Antibody Fv against a Dyadobacter HicA family toxin

Target, a type II toxin-antitoxin system HicA family toxin from unclassified Dyadobacter: MIVPSDLTGKELLKLCSRHFGYEKTRQVGSHIRATTTINGQHHITIPDHKPIKTNTLRGIVKDIAEHFGKDPKYISEVLFG

Starting Fv: VH: EVKLDETGGGLVQPGRPMKLSCVASGFDFRYTIMNWVRQSPEKGLEWVAQIDRFSGKYETYYSDSVKGRFTISRDDSKSSVYLQMNNLRVEDMGIYYCTGEYIPIQYWGQGTSVTVSS VL: DVVMTQTPLSLPVSLGDQASISCRSSQSLVKYLGYYDLRWYLQKPGQSPKVLIYKISLRDSGVPDRFSGSGSGTDFTLKISRVEAEDLGVYFCSQEYDNIITFGGGTKLEIK

In silico complex, binder last:
Amino acid sequence: MIVPSDLTGKELLKLCSRHFGYEKTRQVGSHIRATTTINGQHHITIPDHKPIKTNTLRGIVKDIAEHFGKDPKYISEVLFG
Amino acid sequence: EVKLDETGGGLVQPGRPMKLSCVASGFDFRYTIMNWVRQSPEKGLEWVAQIDRFSGKYETYYSDSVKGRFTISRDDSKSSVYLQMNNLRVEDMGIYYCTGEYIPIQYWGQGTSVTVSS
Amino acid sequence: DVVMTQTPLSLPVSLGDQASISCRSSQSLVKYLGYYDLRWYLQKPGQSPKVLIYKISLRDSGVPDRFSGSGSGTDFTLKISRVEAEDLGVYFCSQEYDNIITFGGGTKLEIK
């Protein structure tokens, strides 16, 4: 799947919040823990100090997709399309 | 079934206040982004205000045409969003719609009519 | 604010025709730097607008596949492959960027 190469952790958090109901619950060092309760409780961890490496971003997208029972391509299109 | 029901419209004189309400059902209201949108023959569809939720806090946004006069708010325990409209002007008249976004679908109410006339 | 310019203002058609409606934004919609959505709506007389398309090209639930959306940057298009009577009404586009929403002026799809 195609993901941006220059997306920051805060930008990703805002997109995940806007589209899938994730809210920051804590900060652990340079990582944001965010939680949604839509379709059940689910947590993601977002790096917060540099643009997110594309493989890490693909991993986060796949994790969200698994939680919502969607194709990762659909999740990436909603977030970045 | 998702429903958004607006109430509180009617006739009001310029300079006077009015409060609109919208009650939501059929989804978990706590995670929705709520907006007010108005429609008039002269201006078409015009976004008025948004109330977003981020990190447990409500953030509000307003079009320039209403900033300082209108206030959007919500009460999650009542699944409701409100629009307090102060110092109403003739150009504010129209049908006011409540809209909500839920993953990532947007829902619209049927609207409530606001007439601003001397 | 991003201005959405919608053309044409009126689009007379015969049933069965293909219809094409354009929206142009006053600035490029950069998808992940505050961009949230580009939508298409149909409003029938006496009704509120109904969403047809979101995220430029994704059909809302129950929307027939004769509706398609496309575009990027500043230019966006809604196409109807075969117009039916139920498709008549006023079409709007909208965009949401940085929590601010703006709408196109509307296109009336009507019988010749």

The site is mostly helical, spanning target Glu11 to Phe20 and Phe68 to Leu79, with Glu23 on a strand and Thr37, Ile38 and Gly81 among the loop residues. Antibody residues are marked VH or VL and numbered sequentially along each chain; unmarked residues are the target's. All structures and outcomes here are computed from models of the interface, not measured. Each candidate is built on the parent, the best design so far.

1. VH Pro104Ala/VL Lys31Gly/VL Tyr36Asn replaces a proline against Val78, a lysine grazing Phe80 and Gly81, and a tyrosine against Lys14, Leu15 and Arg18. Predicted binding is improved, and this becomes the parent. The alanine keeps Val78, the glycine has no stable contact, and the asparagine grazes Gly81. VH Tyr31 gains Gly21 and VL Tyr35 gains Leu15, perhaps as the loops resettle, but no single edit can be credited.

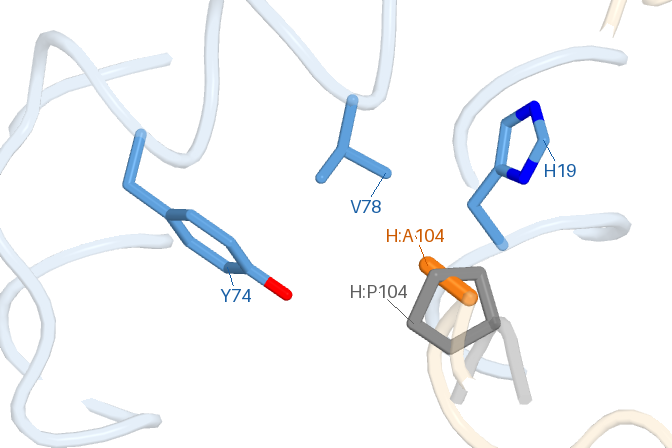
VH Pro104Ala, old side chain gray and new orange, with target His19, Tyr74 and Val78 in blue. Throughout, dashed lines are the polar contacts of just the one model drawn; only those that persist from model to model count as bonds in the text.

2. VL Asn36Tyr restores tyrosine where asparagine grazes Gly81. Incorporating it is predicted to boost affinity, and it is kept. The ring finds no lasting partner, so its own contacts do not explain the gain. The VH Arg53 salt bridge to Glu23 returns, while VL Arg39 nears the like-charged Arg18. Candidate 1 probably gained despite its asparagine.

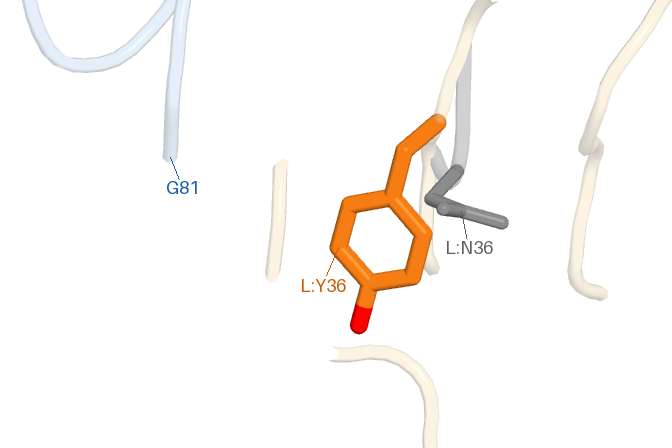
VL Asn36Tyr with target Gly81.

3. VH Arg53Asn/Glu101Asp alters the residues salt-bridged to Glu23 and Arg18, respectively. Its modelled binding falls far below the parent's. No reliable pose emerges, so new contacts are unknown. Removing one charge and shortening the other's reach plausibly undermines both bridges.

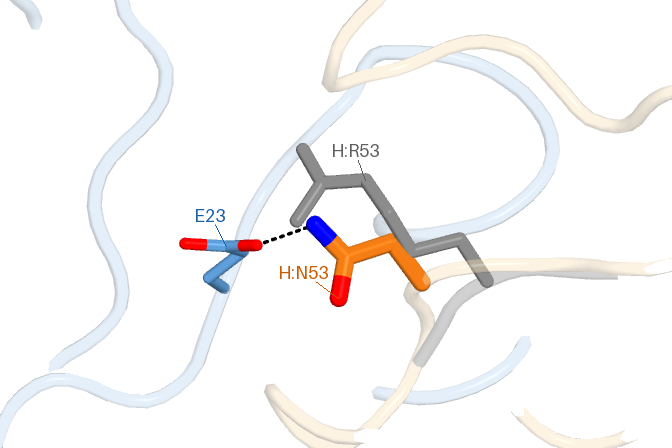
VH Arg53Asn with target Glu23.

4. VH Tyr31His/Ile103Tyr changes a tyrosine that hydrogen-bonds to Thr37 and touches Gly21 and Ile38, and an isoleucine against Phe20 and Ile38. The pair impairs predicted binding. Histidine keeps Thr37 and Ile38 but loses Gly21, while the new tyrosine keeps Phe20 and trades Ile38 for Phe68 and Lys70. A large, polar-tipped ring may suit this hydrophobic patch poorly, though the edits are not separated.

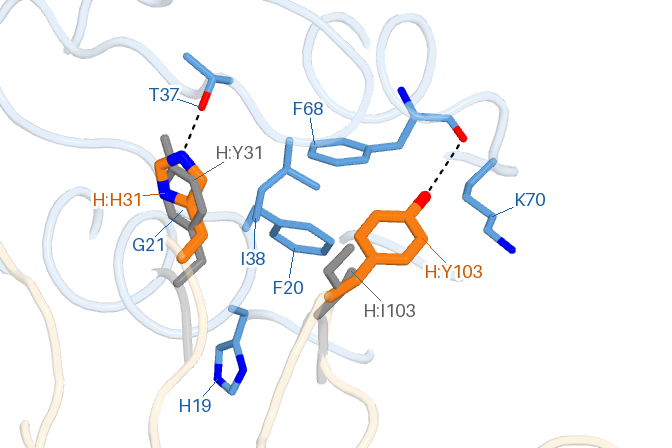
VH Tyr31His/Ile103Tyr with target Phe20, Gly21, Thr37, Ile38, Phe68 and Lys70.

5. VH Tyr31Arg/VH Asp52Asn/VL Asp98Thr changes the same tyrosine, an aspartate grazing Arg18, and an aspartate salt-bridged to Lys14. This candidate is expected to bind far less tightly than the parent. Arginine keeps Thr37 and Ile38 and pairs with Glu23, but the other new residues hold no contact. The pose shifts, parting VH Phe54 from Lys14 and Ser17, and VL Lys55 from His19. Removing two acids facing a basic helix likely outweighs the new bridge.

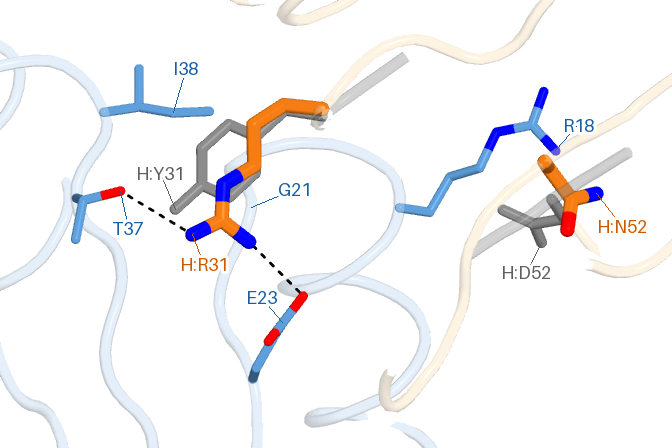
VH Tyr31Arg/Asp52Asn with target Arg18, Gly21, Glu23, Thr37 and Ile38.

6. VL Leu33His/Tyr54His replaces a leucine brushing Glu11 and a framework tyrosine hydrogen-bonded to Tyr74. Predicted binding is essentially unchanged, and the parent stays. VL His33 hydrogen-bonds to Asp6 and rests against Glu11, but VL His54 only grazes Tyr74 and VL Lys55 loses His19. Gains and losses may cancel.

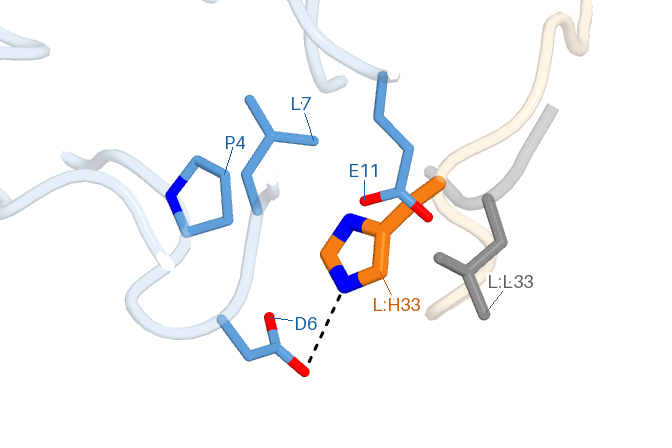
VL Leu33His with target Pro4, Asp6, Leu7 and Glu11.

7. VL Lys55Phe replaces a lysine that lies against Val78 and hydrogen-bonds to its backbone and to His19. Incorporating it is predicted to reduce affinity sharply. Phenylalanine touches both residues but cannot donate hydrogen bonds, which probably explains the cost. The VH Arg53 bridge to Glu23 also disappears.

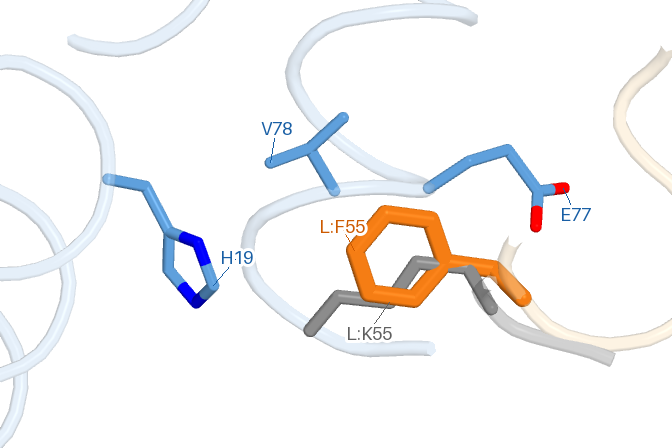
VL Lys55Phe with target His19, Glu77 and Val78.

8. VH Ile103Val/VL Glu96Asn/VL Asn99Arg changes the isoleucine on Phe20 and Ile38, a glutamate salt-bridged to Arg18, and an asparagine brushing Lys14 and Arg18. In the prediction it badly underperforms the parent. The pose is too uncertain to read, but removing an acid and adding a base near Lys14 and Arg18 could create repulsion.

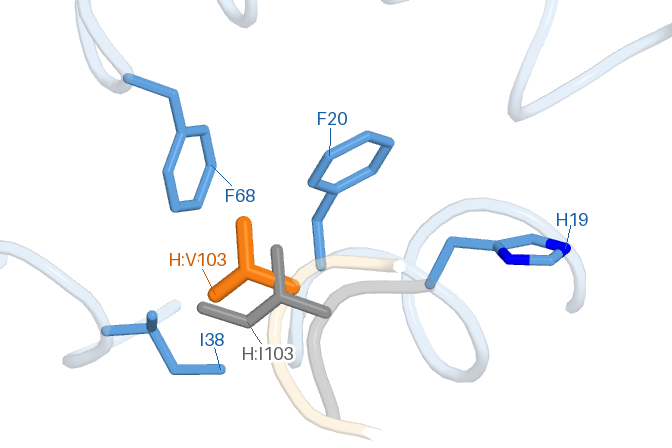
VH Ile103Val with target His19, Phe20, Ile38 and Phe68.

9. VH Ile33Val/Glu101Leu edits two partners of Arg18, the first lying against it and the second forming a salt bridge. Together they impair computed binding. Valine keeps its contact, whereas leucine only skims Arg18. VH Asp52 picks up a bridge to Arg18, apparently too little to replace the glutamate, and VL Lys55 loses His19.

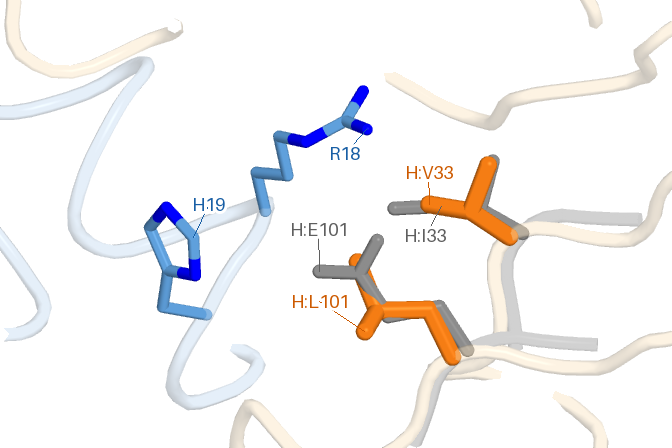
VH Ile33Val/Glu101Leu with target Arg18 and His19.

10. VH Asp28Glu/Tyr31His changes an aspartate with no stable contact and the tyrosine on Gly21, Thr37 and Ile38. This candidate is expected to bind far more tightly than the parent, and replaces it. The glutamate also has no stable contact, and histidine sits against Thr37 and Ile38. VH Arg53 leaves Glu23 to hydrogen-bond to the Ser17 and Arg18 backbone and lie against Ile38, while VH Phe54 loses Lys14 and Ser17. The smaller ring may allow this rearrangement, but it also appears in candidate 4, and neither edit is tested alone.

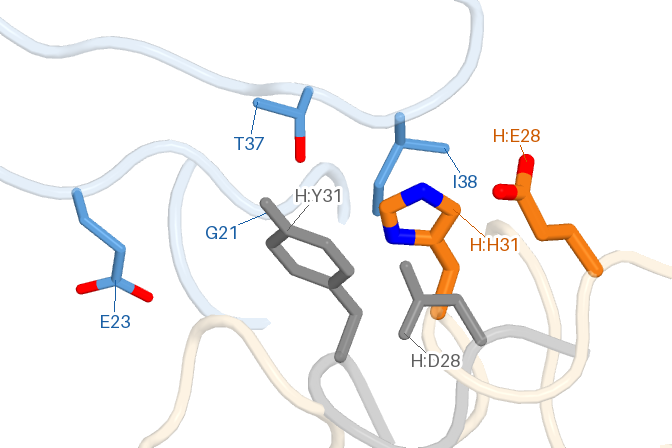
VH Asp28Glu/Tyr31His with target Gly21, Glu23, Thr37 and Ile38.

11. VH Arg53Lys swaps the arginine now on Ile38 and the Ser17 and Arg18 backbone. Predicted binding is severely impaired. Lysine merely brushes Ser17 and Glu23, and VH Ile103 loses a contact with Phe68. Charge alone seems insufficient: arginine's flat guanidinium group can donate hydrogen bonds over a wider span.

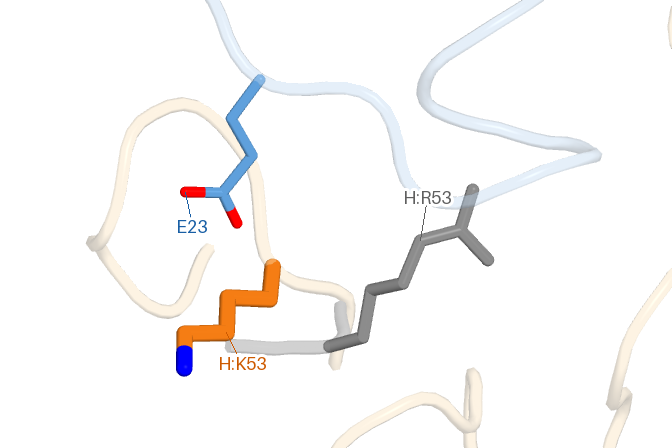
VH Arg53Lys with target Glu23, the old binder laid onto the new pose.

12. VL Tyr36Thr/Tyr54Trp/Glu96Ser replaces a tyrosine now against Lys14 and Arg18, the tyrosine bonded to Tyr74, and a glutamate bridged to Arg18. Incorporating these is predicted to reduce affinity greatly. Threonine grazes Gly81, tryptophan lies on Tyr74 and Val78 without the hydrogen bond, and serine holds no contact. Arg18 gains a hydrogen bond from VH Gln50 but also loses VH Glu101, and losing both glutamate bridges is a likely cause.

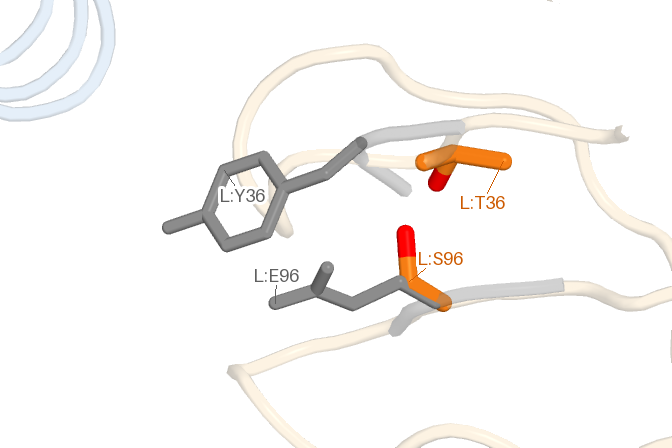
VL Tyr36Thr/Glu96Ser, the old binder laid onto the new pose, with no target residue near enough to draw.

13. VH Thr32Val/VH Ile103Val/VL Tyr36Thr changes a threonine without stable contacts, the isoleucine on Phe20, Ile38 and Phe68, and the tyrosine on Lys14 and Arg18. Its modelled binding underperforms the parent's. VH Val103 no longer reaches Ile38, and the other two new residues have no lasting partner. The smaller side chains probably cover too little of the target.

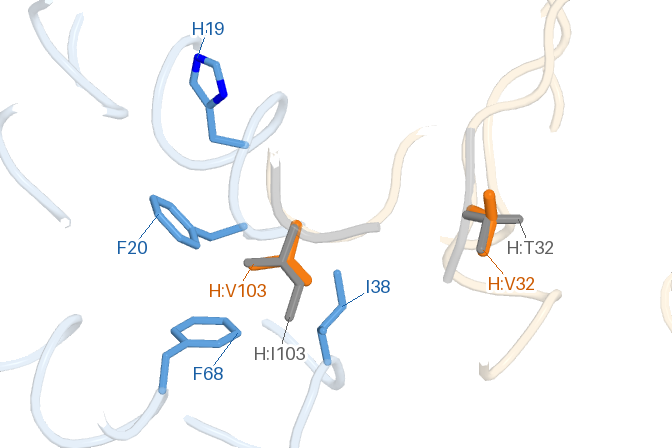
VH Thr32Val/Ile103Val with target His19, Phe20, Ile38 and Phe68.

14. VL Tyr36Arg changes only the tyrosine on Lys14 and Arg18. The edit impairs predicted binding. Arginine just reaches Gly81, VL Tyr32 loses Glu11, and VL Tyr35 and VL Lys55 lose hydrogen bonds to the Gly81 backbone. Repulsion from the basic helix may add to the cost of losing the ring.

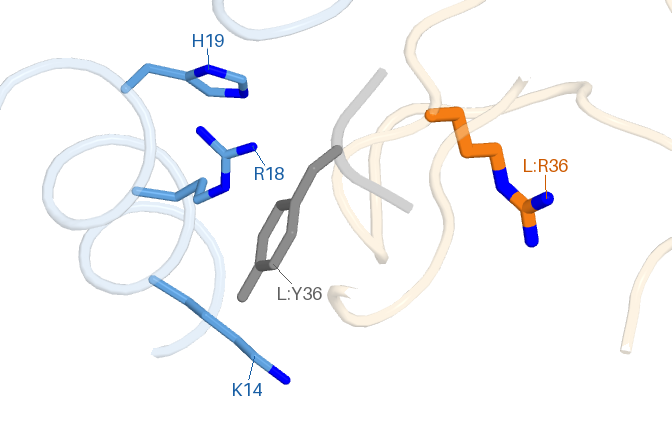
VL Tyr36Arg with target Lys14, Arg18 and His19.

15. VL Tyr36Gly removes that same side chain from Lys14 and Arg18. Taken alone, it is expected to bind less tightly than the parent. Glycine grazes Gly81, and again VL Tyr32 loses Glu11 and VL Tyr35 its bond to Gly81. Since asparagine, arginine and glycine all trail tyrosine, the ring may help shape CDR-L1 as well as touch the helix.

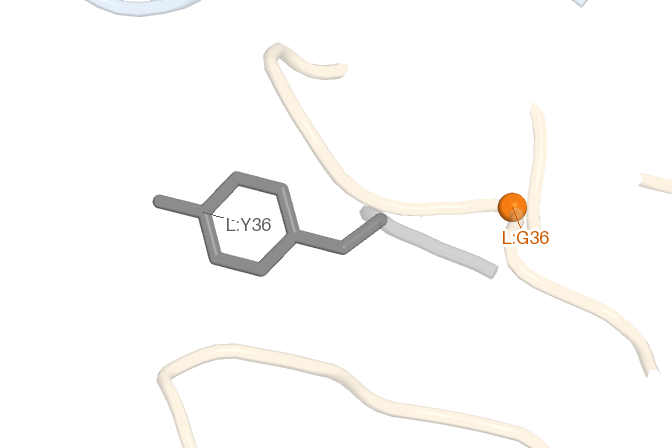
VL Tyr36Gly, the old binder overlaid on the new pose, with no target residue in drawing range.

16. VH Ile33Ser/VL Tyr32His replaces an isoleucine against Arg18 and a tyrosine against Pro4, Leu7 and Glu11. Computed binding is impaired. Serine keeps touching Arg18 and adds a hydrogen bond, but histidine holds no contact, and VH Arg53 returns from the target backbone to Glu23. Either loss could outweigh the new bond.

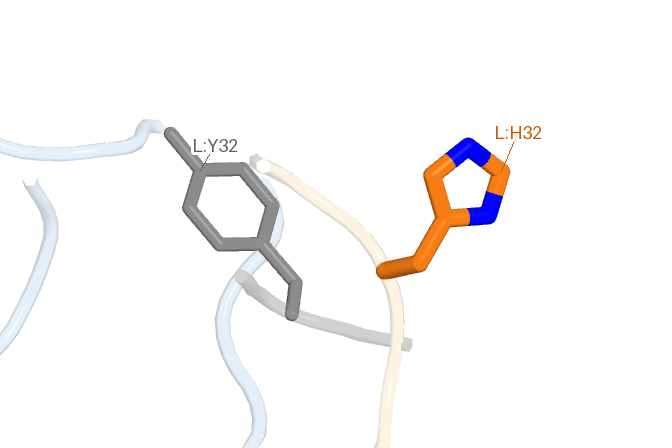
VL Tyr32His, the old binder overlaid on the new pose, with no target residue close enough to show.

The best design is candidate 10: VH: EVKLDETGGGLVQPGRPMKLSCVASGFEFRHTIMNWVRQSPEKGLEWVAQIDRFSGKYETYYSDSVKGRFTISRDDSKSSVYLQMNNLRVEDMGIYYCTGEYIAIQYWGQGTSVTVSS VL: DVVMTQTPLSLPVSLGDQASISCRSSQSLVGYLGYYDLRWYLQKPGQSPKVLIYKISLRDSGVPDRFSGSGSGTDFTLKISRVEAEDLGVYFCSQEYDNIITFGGGTKLEIK

It carries VH Asp28Glu/Tyr31His/Pro104Ala and VL Lys31Gly. Its interface is modelled with confidence, and it is predicted to bind far better than the starting Fv.

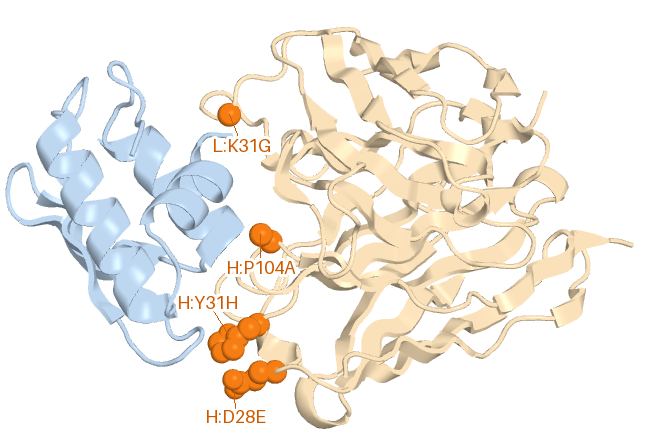
The final complex, target pale blue and binder pale orange, with side chains that differ from the start as orange spheres.

The predictions favor acids facing the target's basic helix: VH Glu101 and VL Glu96 for Arg18, and VL Asp98 for Lys14. They favor hydrogen-bond donors that reach the target backbone, namely VH Arg53 at Ser17 and Arg18, and VL Lys55 at Val78 and Gly81. Around these, they favor aliphatic VH Ile103 on Phe20, Ile38 and Phe68, and tyrosine rings at VL 32, beside Pro4 and Leu7, and VL 36, along Lys14 and Arg18. VH His31 on Thr37 and Ile38 is favored together with VH Glu28, as is VH Ala104 together with VL Gly31.

Single edits argue against lysine at VH 53, phenylalanine at VL 55, and giving up the ring at VL 36. Combined edits argue, less directly, against removing acids near Lys14 and Arg18 or resizing VH Ile103.